Side-chain choices in a minibinder for the glycine cleavage system transcriptional repressor

A histidine, sitting in a loop between a proline and a threonine, is the most distinctive residue of this site, which also takes in hydrophobic strand residues and an acidic helix. The target is the glycine cleavage system transcriptional repressor from Gammaproteobacteria, possibly just one domain of it, and the binder is a helical 63-residue miniprotein.

Target sequence: MSTHLVISALGADQPGIVDELTRCIYDYGGSVADSRMTVLGGDFAVMLLVTGNWNSIAKLEDQLPQLGEKLGLTVSLRRTEERQYSRDTLPYVVEVVAMDNPGIVHNLAHFFSARNINIQDLNTSSYAAPHTGTPMFAVHMTVQIPAKQHISSLREEFMDFCDQLNLDAIIEPAKG

Starting binder: ESLLELFREAGMTKEEFFKFRRAILRELREYFRENGISSDEYIEIIPRLFIIFREVLEYLERQ

Backbone model:
């Protein structure tokens, strides 16, 4: 019977942090089942899903905060269960490009949350146009849309929403 | 560009503008994908279009 542990770590971006964290996990008998990591600003952020037997997870719960203090990281831990996927949802990819203005991410998140659609993944990036300096913003989302949803109606609503906000958007099945 | 003048002369509705806007943006994405045009060129063209599209939308909302 596998025990599941969610780990987050945040701190100043430094080489070798992922190596140290994963070494500790493996040394105590854990396995990384899923991960997300990135540099945000001057900081490093990582989230890991670790599986292992009860004893291994208990040891990791004791050791990972200590490793975090040693490395200057804020470490948080939470036991969890195997993910319960809604069997009635399908993944869709949403991509948005726009001129950067306040609230784009909130407006997108609200559109989906108001319709009880879960956002599984969200990333953003920004850049300035080389000649004009116009700030541009890009959003990539994966959302879980109920299989019973009338997707053509949802797509129309989303496209109208994005048009009103002057966003360039697509929404397509994830394996399209 | 004279896209605003074109829309003014054509008497285009807001709904027709949104269809045209979607079509232009889709065609540009496909063109850049097919021709391997550098991201630098795409980065310059798209912002100018968004500025024009914002101006057209503001005009149509005043009508």
């Amino acid at each position: 019977m596998s025990t599941h542990l969610v780990i987050s770590a945040l701190g100043a971006d430094q080489p070798g942090i992922v190596d140290e964290l994963t070494r500790c996990i493996y040394d105590y008998g854990g396995s990384v089942a899923d991960s997300r990591m990135t540099v945000l600003g001057g900081d490093f952020a990582v989230m890991l899903l670790v599986t292992g037997n009860w004893n291994s997870i208990a040891k990791l719960e004791d050791q990972l905060p200590q490793l975090g203090e040693k490395l200057g990281l804020t470490v948080s831990l939470r036991r969890t269960e195997e993910r319960q996927y809604s069997r009635d949802t399908l993944p869709y990819v949403v991509e948005v490009v726009a001129m950067d203005n306040p609230g784009i991410v909130h407006n997108l998140a609200h559109f989906f949350s108001a319709r009880n659609i879960n956002i599984q993944d969200l990333n953003t990036s920004s850049y300035a146009a080389p000649h004009t300096g116009t700030p541009m913003f890009a959003v990539h989302m994966t959302v879980q849309i109920p299989a019973k949803q009338h997707i053509s109606s949802l797509r129309e609503e989303f496209m109208d929403f994005c048009d009103q906000l002057n966003l360039d958007a697509i929404i397509e099945p994830a394996k399209g | 560009e004279s896209l605003l003048e074109l829309f003014r002369e054509a008497g285009m509705t807001k709904e027709e503008f949104f269809k045209f806007r979607r079509a232009i943006l889709r065609e540009l994405r496909e063109y850049f994908r097919e021709n391997g045009i550098s991201s630098d060129e795409y980065i310059e063209i798209i912002p100018r279009l968004f500025i024009i599209f914002r101006e057209v939308l503001e005009y149509l909302e005043r009508q």

Every structure and binding effect here is computed, and nothing has been measured. Each candidate carries replacements in the binder and is compared with the reference, meaning the best design up to that point. The first reference is the starting binder, which the prediction cannot place reliably on the target.

1. The candidate combines p.Lys14Glu, p.Phe18Leu and p.Leu25Met, all in helix 2, where the old residues have no dependable contacts. Computed binding goes down, and the binder's position remains uncertain. Reversing the charge at position 14 could be unhelpful near an acidic target surface, but it cannot be separated from the other changes.

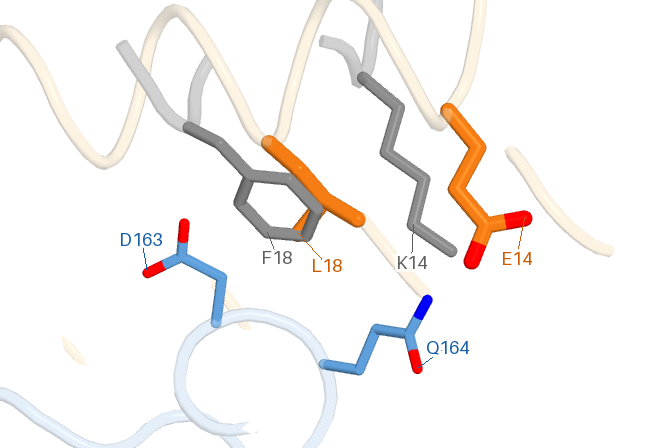
Binder replacements p.Phe18Leu and p.Lys14Glu near target Asp163 and Gln164, with old side chains in gray, new ones in orange and target residues in blue. Throughout, dashed lines are the polar contacts of just the one model drawn; the description keeps to bonds found in a majority of the models.

2. Next is p.Arg21Lys alone, at a helix 2 arginine with no established partner. The modelled interface deteriorates. Lysine keeps the charge but offers fewer hydrogen-bond donors than arginine, which may matter, although neither version is placed well enough to tell.

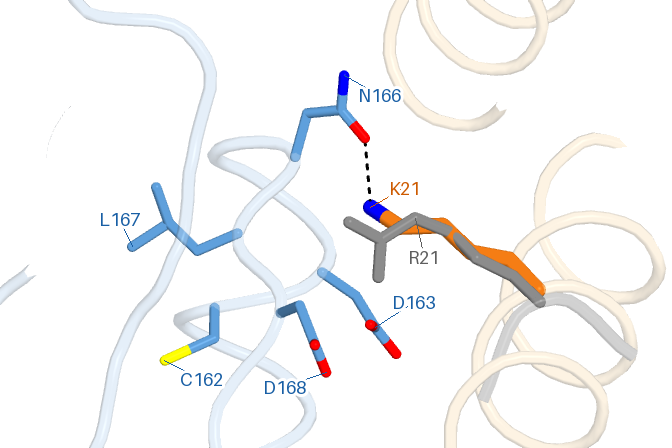
Binder p.Arg21Lys with target Asp163, Asn166, Leu167 and Asp168.

3. With p.Phe18Arg, a helix 2 aromatic ring that has no assignable contacts becomes a flexible cation. The result is a drop in computed binding. No trustworthy arrangement emerges, so extra positive charge here is evidently not enough to settle the binder.

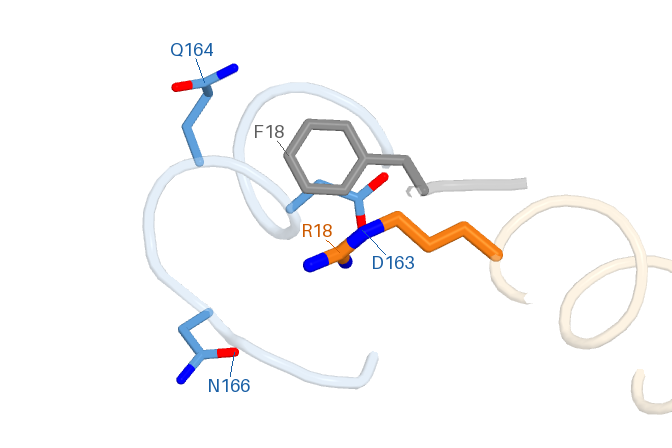
Binder p.Phe18Arg with target Asp163, Gln164 and Asn166.

4. This candidate makes p.Phe18Pro and p.Leu25Asn in helix 2 and p.Ile43Asp in helix 3, removing hydrophobic side chains whose partners are undefined. Computed binding falls, and the complex is still unresolved. Proline, asparagine and aspartate are all relatively poor in the middle of a helix, so a less stable binder is one plausible cause.

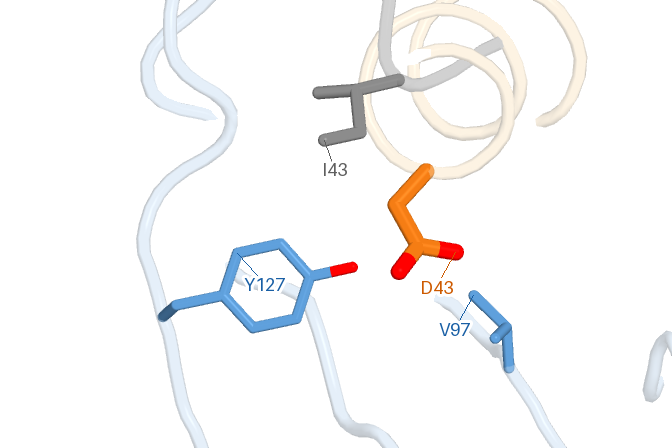
Binder p.Ile43Asp with target Val97 and Tyr127, the old binder overlaid on the new pose.

5. Here p.Phe18Trp and p.Arg29Tyr in helix 2 join p.Glu61Phe in helix 3, again at positions without reliable contacts. The modelled interface gets worse. Large aromatic rings can bury a lot of surface when a pocket awaits them, but these produce no convincing docking, and there are no contacts to explain the loss.

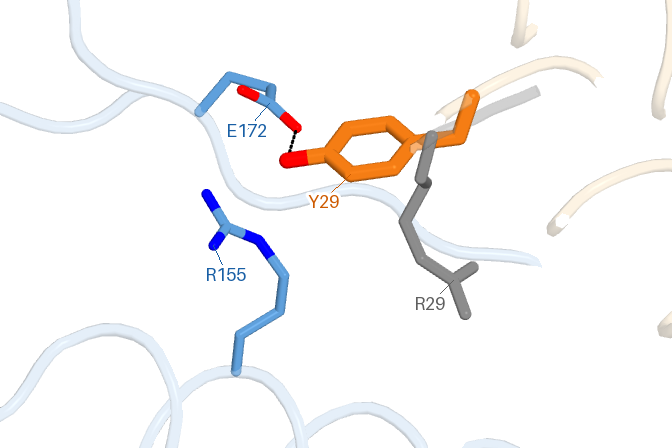
Binder p.Arg29Tyr with target Arg155 and Glu172, the old binder overlaid on the new pose.

6. The replacements are p.Arg21Tyr and p.Leu25Ala in helix 2 and p.Phe53Arg in helix 3, none of whose original residues has a known partner. Down goes computed binding, with the placement still in doubt. Losing a cation, trimming a leucine and charging a hydrophobic position might each contribute.

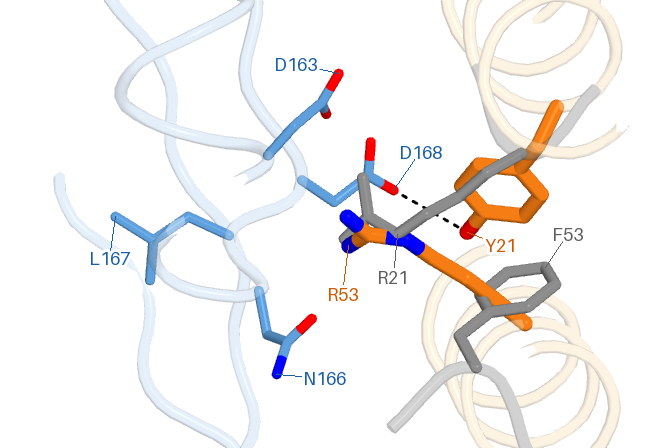
Binder p.Arg21Tyr and p.Phe53Arg with target Asp163, Asn166, Leu167 and Asp168.

7. Helix 3 receives p.Ile43Leu, p.Ile51Arg and p.Leu57Pro, at hydrophobic positions not yet tied to any part of the target. The modelled interface deteriorates and stays poorly defined. A second proline in this helix is a reasonable suspect on structural grounds, though it is not tested alone.

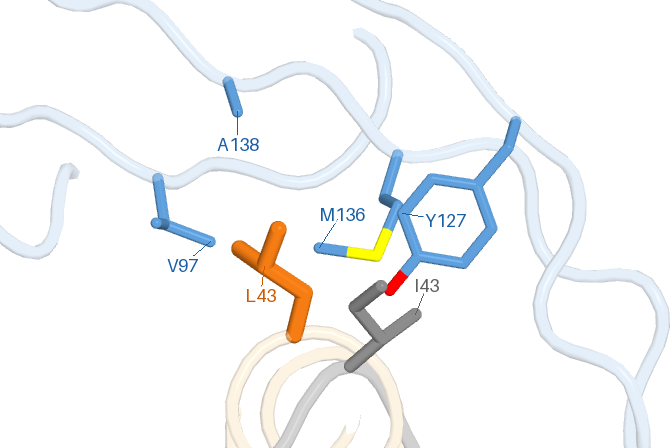
Binder p.Ile43Leu with target Val97, Tyr127, Met136 and Ala138, the old binder overlaid on the new pose.

8. The candidate pairs p.Arg29Met in helix 2 with p.Ile46Pro and p.Arg48Lys in helix 3; what the old residues touch is uncertain. Computed binding is lower than for the reference, and no clear binding mode appears. The new proline sits directly before the binder's Pro47, and consecutive prolines would probably disrupt the helix.

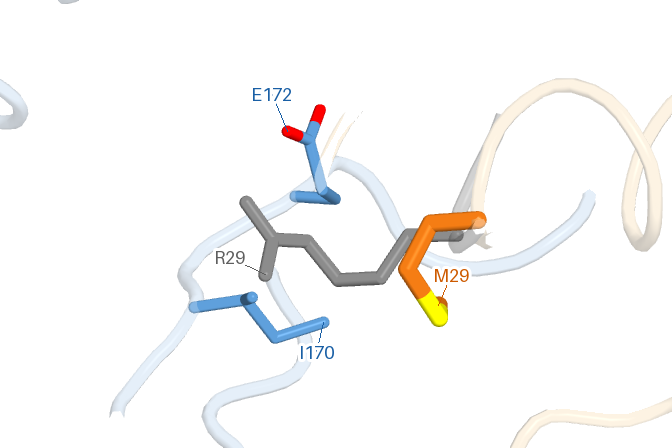
Binder p.Arg29Met with target Ile170 and Glu172, the old binder overlaid on the new pose.

9. Now p.Phe18Trp is tried by itself, enlarging the helix 2 ring that still lacks a defined partner. Computed binding declines, for reasons the unsettled model cannot show. This replacement is therefore unfavorable in the starting binder even without its companions from candidate 5.

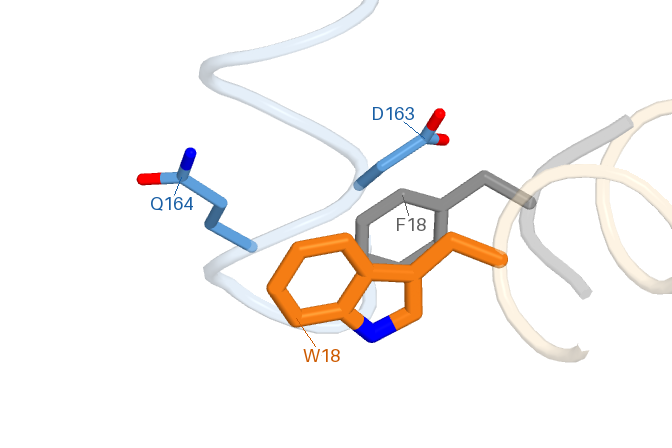
Binder p.Phe18Trp with target Asp163 and Gln164.

10. The single replacement p.Pro47Ala falls within helix 3, at a proline with no dependable target contact. The modelled interface improves dramatically, and this candidate becomes the reference. The binder now has a well-defined position, with Ala47 resting against target strand residues Thr134 and Met136. Proline lacks the amide hydrogen needed for regular helical hydrogen bonding and tends to kink a helix. Alanine restores that donor while staying small, so it probably lets helix 3 lie properly against the strands.

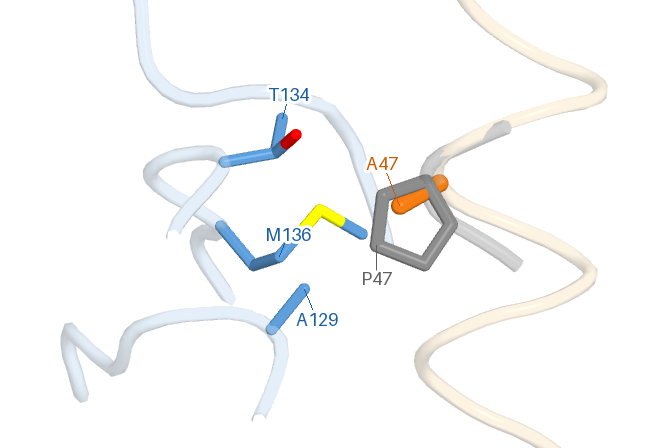
Binder p.Pro47Ala with target Ala129, Thr134 and Met136.

11. This candidate brings together p.Arg21Thr, p.Arg22Tyr and p.Ile46Leu. In helix 2 of the reference, Arg21 forms a salt bridge with target Asp163 and hydrogen bonds with Asn166 and the backbone of Asn166 and Leu167. Binder Arg22 pairs with target Glu156, Asp160 and Asp163 and leans on Met159, while Ile46 in helix 3 meets target Val97 and Met136. Computed binding goes down sharply, and the binder loses its defined position. The likeliest reason is the removal of both arginines from the acidic helix, since neither threonine nor tyrosine can form those salt bridges.

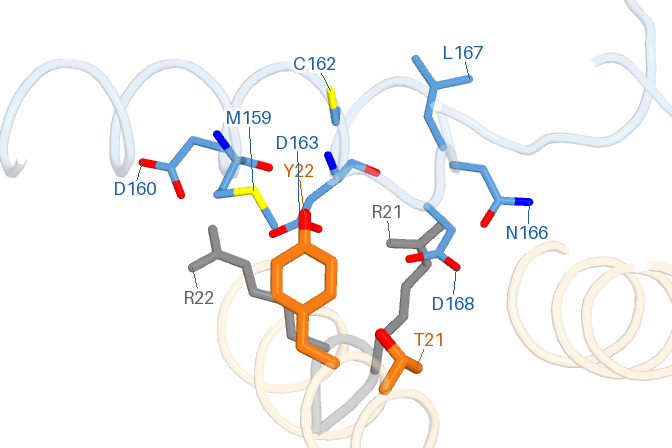
Binder p.Arg22Tyr and p.Arg21Thr with target Met159, Asp160, Asp163 and Asn166, the variant overlaid on the earlier design's pose.

12. In p.Phe18Ala, the side chain being cut back is the helix 2 ring that lies against target Asp163 and Gln164. Computed binding is essentially unchanged, so the reference stays. Ala18 still touches Asp163, and binder Phe50 and Leu57 pick up packing with target Asn166. The ring seems dispensable in this background, perhaps because it covers polar surface or because the added contacts compensate.

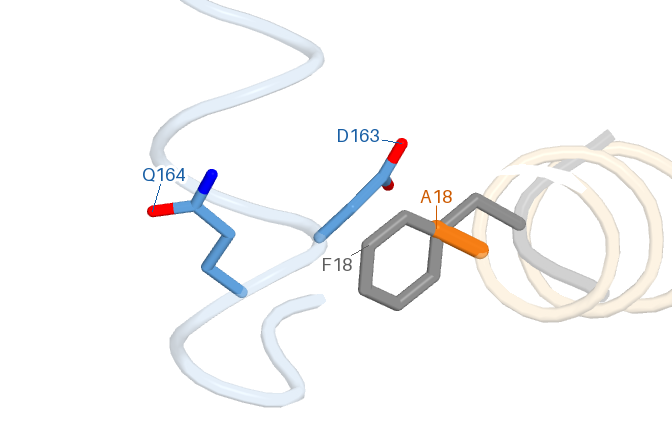
Binder p.Phe18Ala with target Asp163 and Gln164.

13. The set here is p.Arg22His, p.Ile46Gln and p.Phe53Leu. Binder Arg22 engages the target's acidic helix, Ile46 covers target Val97 and Met136, and Phe53 in helix 3 only grazes target Asn166. The modelled interface deteriorates badly, leaving no reliable placement. Histidine is shorter than arginine and mostly neutral, and glutamine puts a polar amide on a hydrophobic patch. Either could account for the loss.

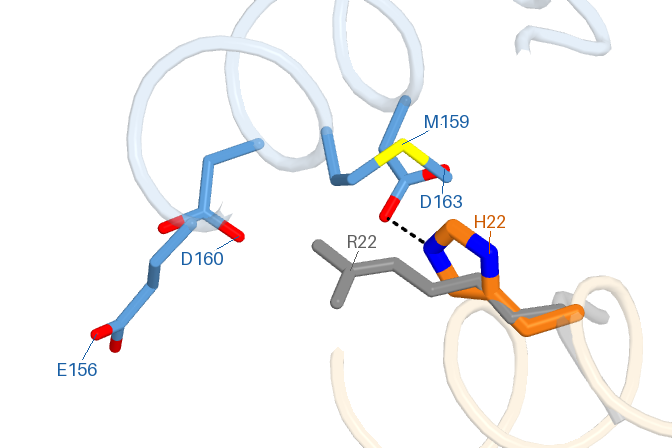
Binder p.Arg22His with target Glu156, Met159, Asp160 and Asp163.

14. The candidate carries p.Lys14Arg, p.Arg29Leu and p.Ile43Val. In helix 2, Lys14 hydrogen bonds to target Gln164, and Arg29 makes a salt bridge with target Asp168 while lying against Ile170. In helix 3, Ile43 nestles against target Tyr127, Ala129 and Pro130. There is a large fall in computed binding, and the docking becomes uncertain again. Leucine cannot pair with Asp168, making it the most obvious chemical loss, but the smaller valine and the change at position 14 may share responsibility.

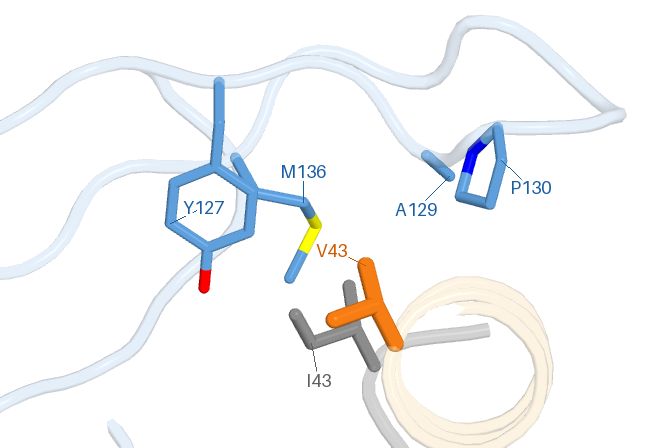
Binder p.Ile43Val with target Tyr127, Ala129, Pro130 and Met136.

15. Helix 3 takes p.Glu44Asp, p.Ile46Leu and p.Ile51Lys. Binder Glu44 lies against target His131 and Thr132, hydrogen bonding to their backbone and to the Thr132 side chain. Ile46 touches target Val97 and Met136, and Ile51 touches target Met99. Computed binding goes up, and all three replacements pass into the new reference.

The shorter Asp44 concentrates on target His131, bonding to both its backbone and side chain, while Leu46 keeps only Val97. Lys51 retains Met99 and adds packing and a hydrogen bond with target Thr134. Lysine plausibly suits this border because its carbon chain can cover methionine while its amine reaches a hydroxyl, though no single replacement can be credited. Leucine being acceptable at position 46 also points toward the arginines as the problem in candidate 11.

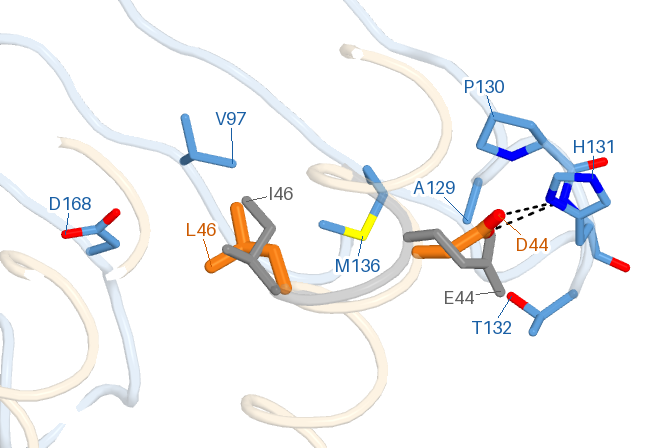
Binder p.Glu44Asp and p.Ile46Leu with target Val97, His131, Thr132 and Met136.

16. This candidate has p.Ile43Val, p.Asp44Lys and p.Arg54Lys, all in helix 3. The old residues contact target Tyr127, Ala129 and Pro130 (Ile43), His131 (Asp44) and Met99 (Arg54). Computed binding drops steeply. Val43 and Lys54 keep the same partners, but Lys44 merely rests on target Pro130 and His131, with the hydrogen bonds gone. Binder Arg22 also loses its salt bridge with target Glu156. The loop probably prefers an acceptor, which lysine cannot supply, although Val43 is not cleared, having appeared in candidate 14 too.

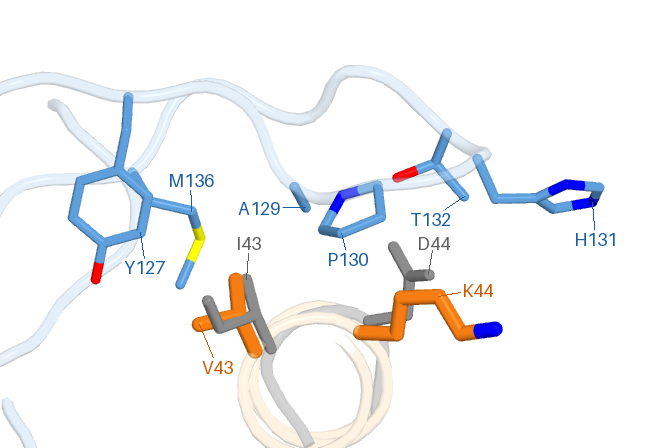
Binder p.Ile43Val and p.Asp44Lys with target Tyr127, Ala129, Pro130 and His131.

17. The replacement p.Glu15Arg reverses the charge of a helix 2 residue that makes no persistent contact with the target. Computed binding holds about level, and the reference is retained. Arg15 finds no lasting partner either, suggesting that positive charge does little unless it can reach a target carboxylate.

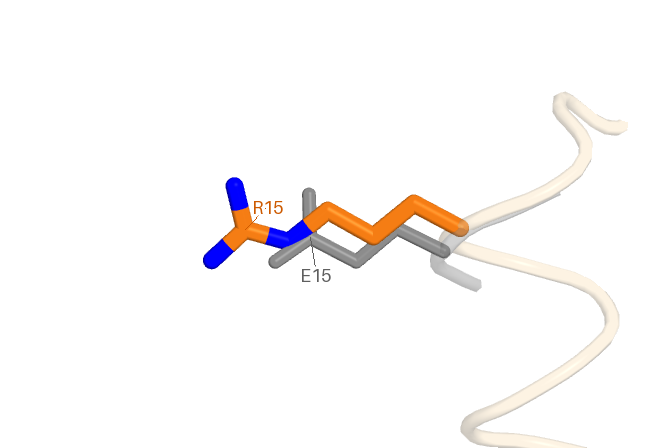
Binder p.Glu15Arg, with no target residue close enough to be drawn.

18. The candidate combines p.Glu34Asn in helix 2 with p.Phe50Leu and p.Arg54Gln in helix 3. Glu34 has no regular target partner. Phe50 spreads across target Val97, Ala98, Met99, Met136 and Asp168, with a backbone hydrogen bond to Asn166, and Arg54 lies against target Met99. The modelled interface improves, making this the reference.

Asn34 remains out of contact. Leu50 keeps target Ala98, Met99 and the backbone bond, while Gln54 keeps Met99 and adds a hydrogen bond to target Asn166. Elsewhere, binder Asp44 gains target Pro130 and a bond to the Thr132 backbone, Leu46 reaches target Asp168, and Arg21 gives up its bond to the Asn166 backbone. A smaller side chain at 50 and a neutral amide at 54 may let the helix seat better, but their effects are not separated.

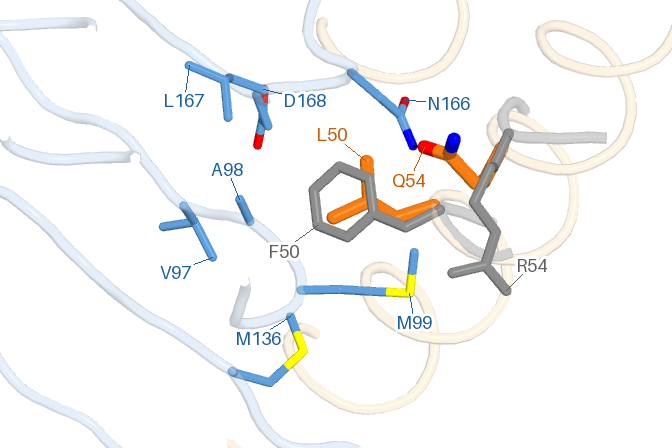
Binder p.Phe50Leu and p.Arg54Gln with target Val97, Ala98, Met99, Met136 and Asn166.

Candidate 18 is the best design overall, with a confidently predicted interface and computed binding far above the start. It carries p.Glu34Asn, p.Glu44Asp, p.Ile46Leu, p.Pro47Ala, p.Phe50Leu, p.Ile51Lys and p.Arg54Gln. In this model, binder Lys51 still touches target Met99 but no longer shows its bond to Thr134.

Final binder: ESLLELFREAGMTKEEFFKFRRAILRELREYFRNNGISSDEYIDILARLLKIFQEVLEYLERQ

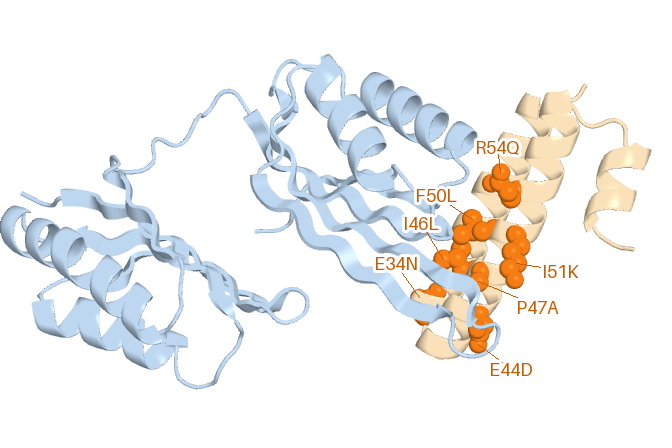
The whole final complex, with the target in pale blue, the binder in pale orange and side chains that differ from the start as orange spheres.

For helix 2, the predictions favor arginines placed opposite the target's carboxylates: binder Arg21 at Asp163, Arg22 at Glu156, Asp160 and Asp163, and Arg29 at Asp168. Binder Lys14 and Leu25 add contacts with target Gln164 and Asp168, respectively, while positions 15 and 18 have some latitude once the binder is seated.

For helix 3, they favor a proline-free stretch with a small alanine at 47 against target Thr134 and Met136, the only gain traced to a single replacement. Around it belong aliphatic side chains, with binder Ile43 at target Tyr127, Ala129 and Pro130, Leu46 at Val97, and Leu50 at Ala98 and Met99. The edges suit polar groups: an acceptor such as Asp44 for the target's His131 loop, and Lys51 and Gln54 lying over Met99, with the glutamine bonding to Asn166.

The changes to avoid, judging mostly from combined replacements, are prolines within the contacting helices, loss of the interface arginines, valine at 43, a polar residue at 46 and lysine at 44.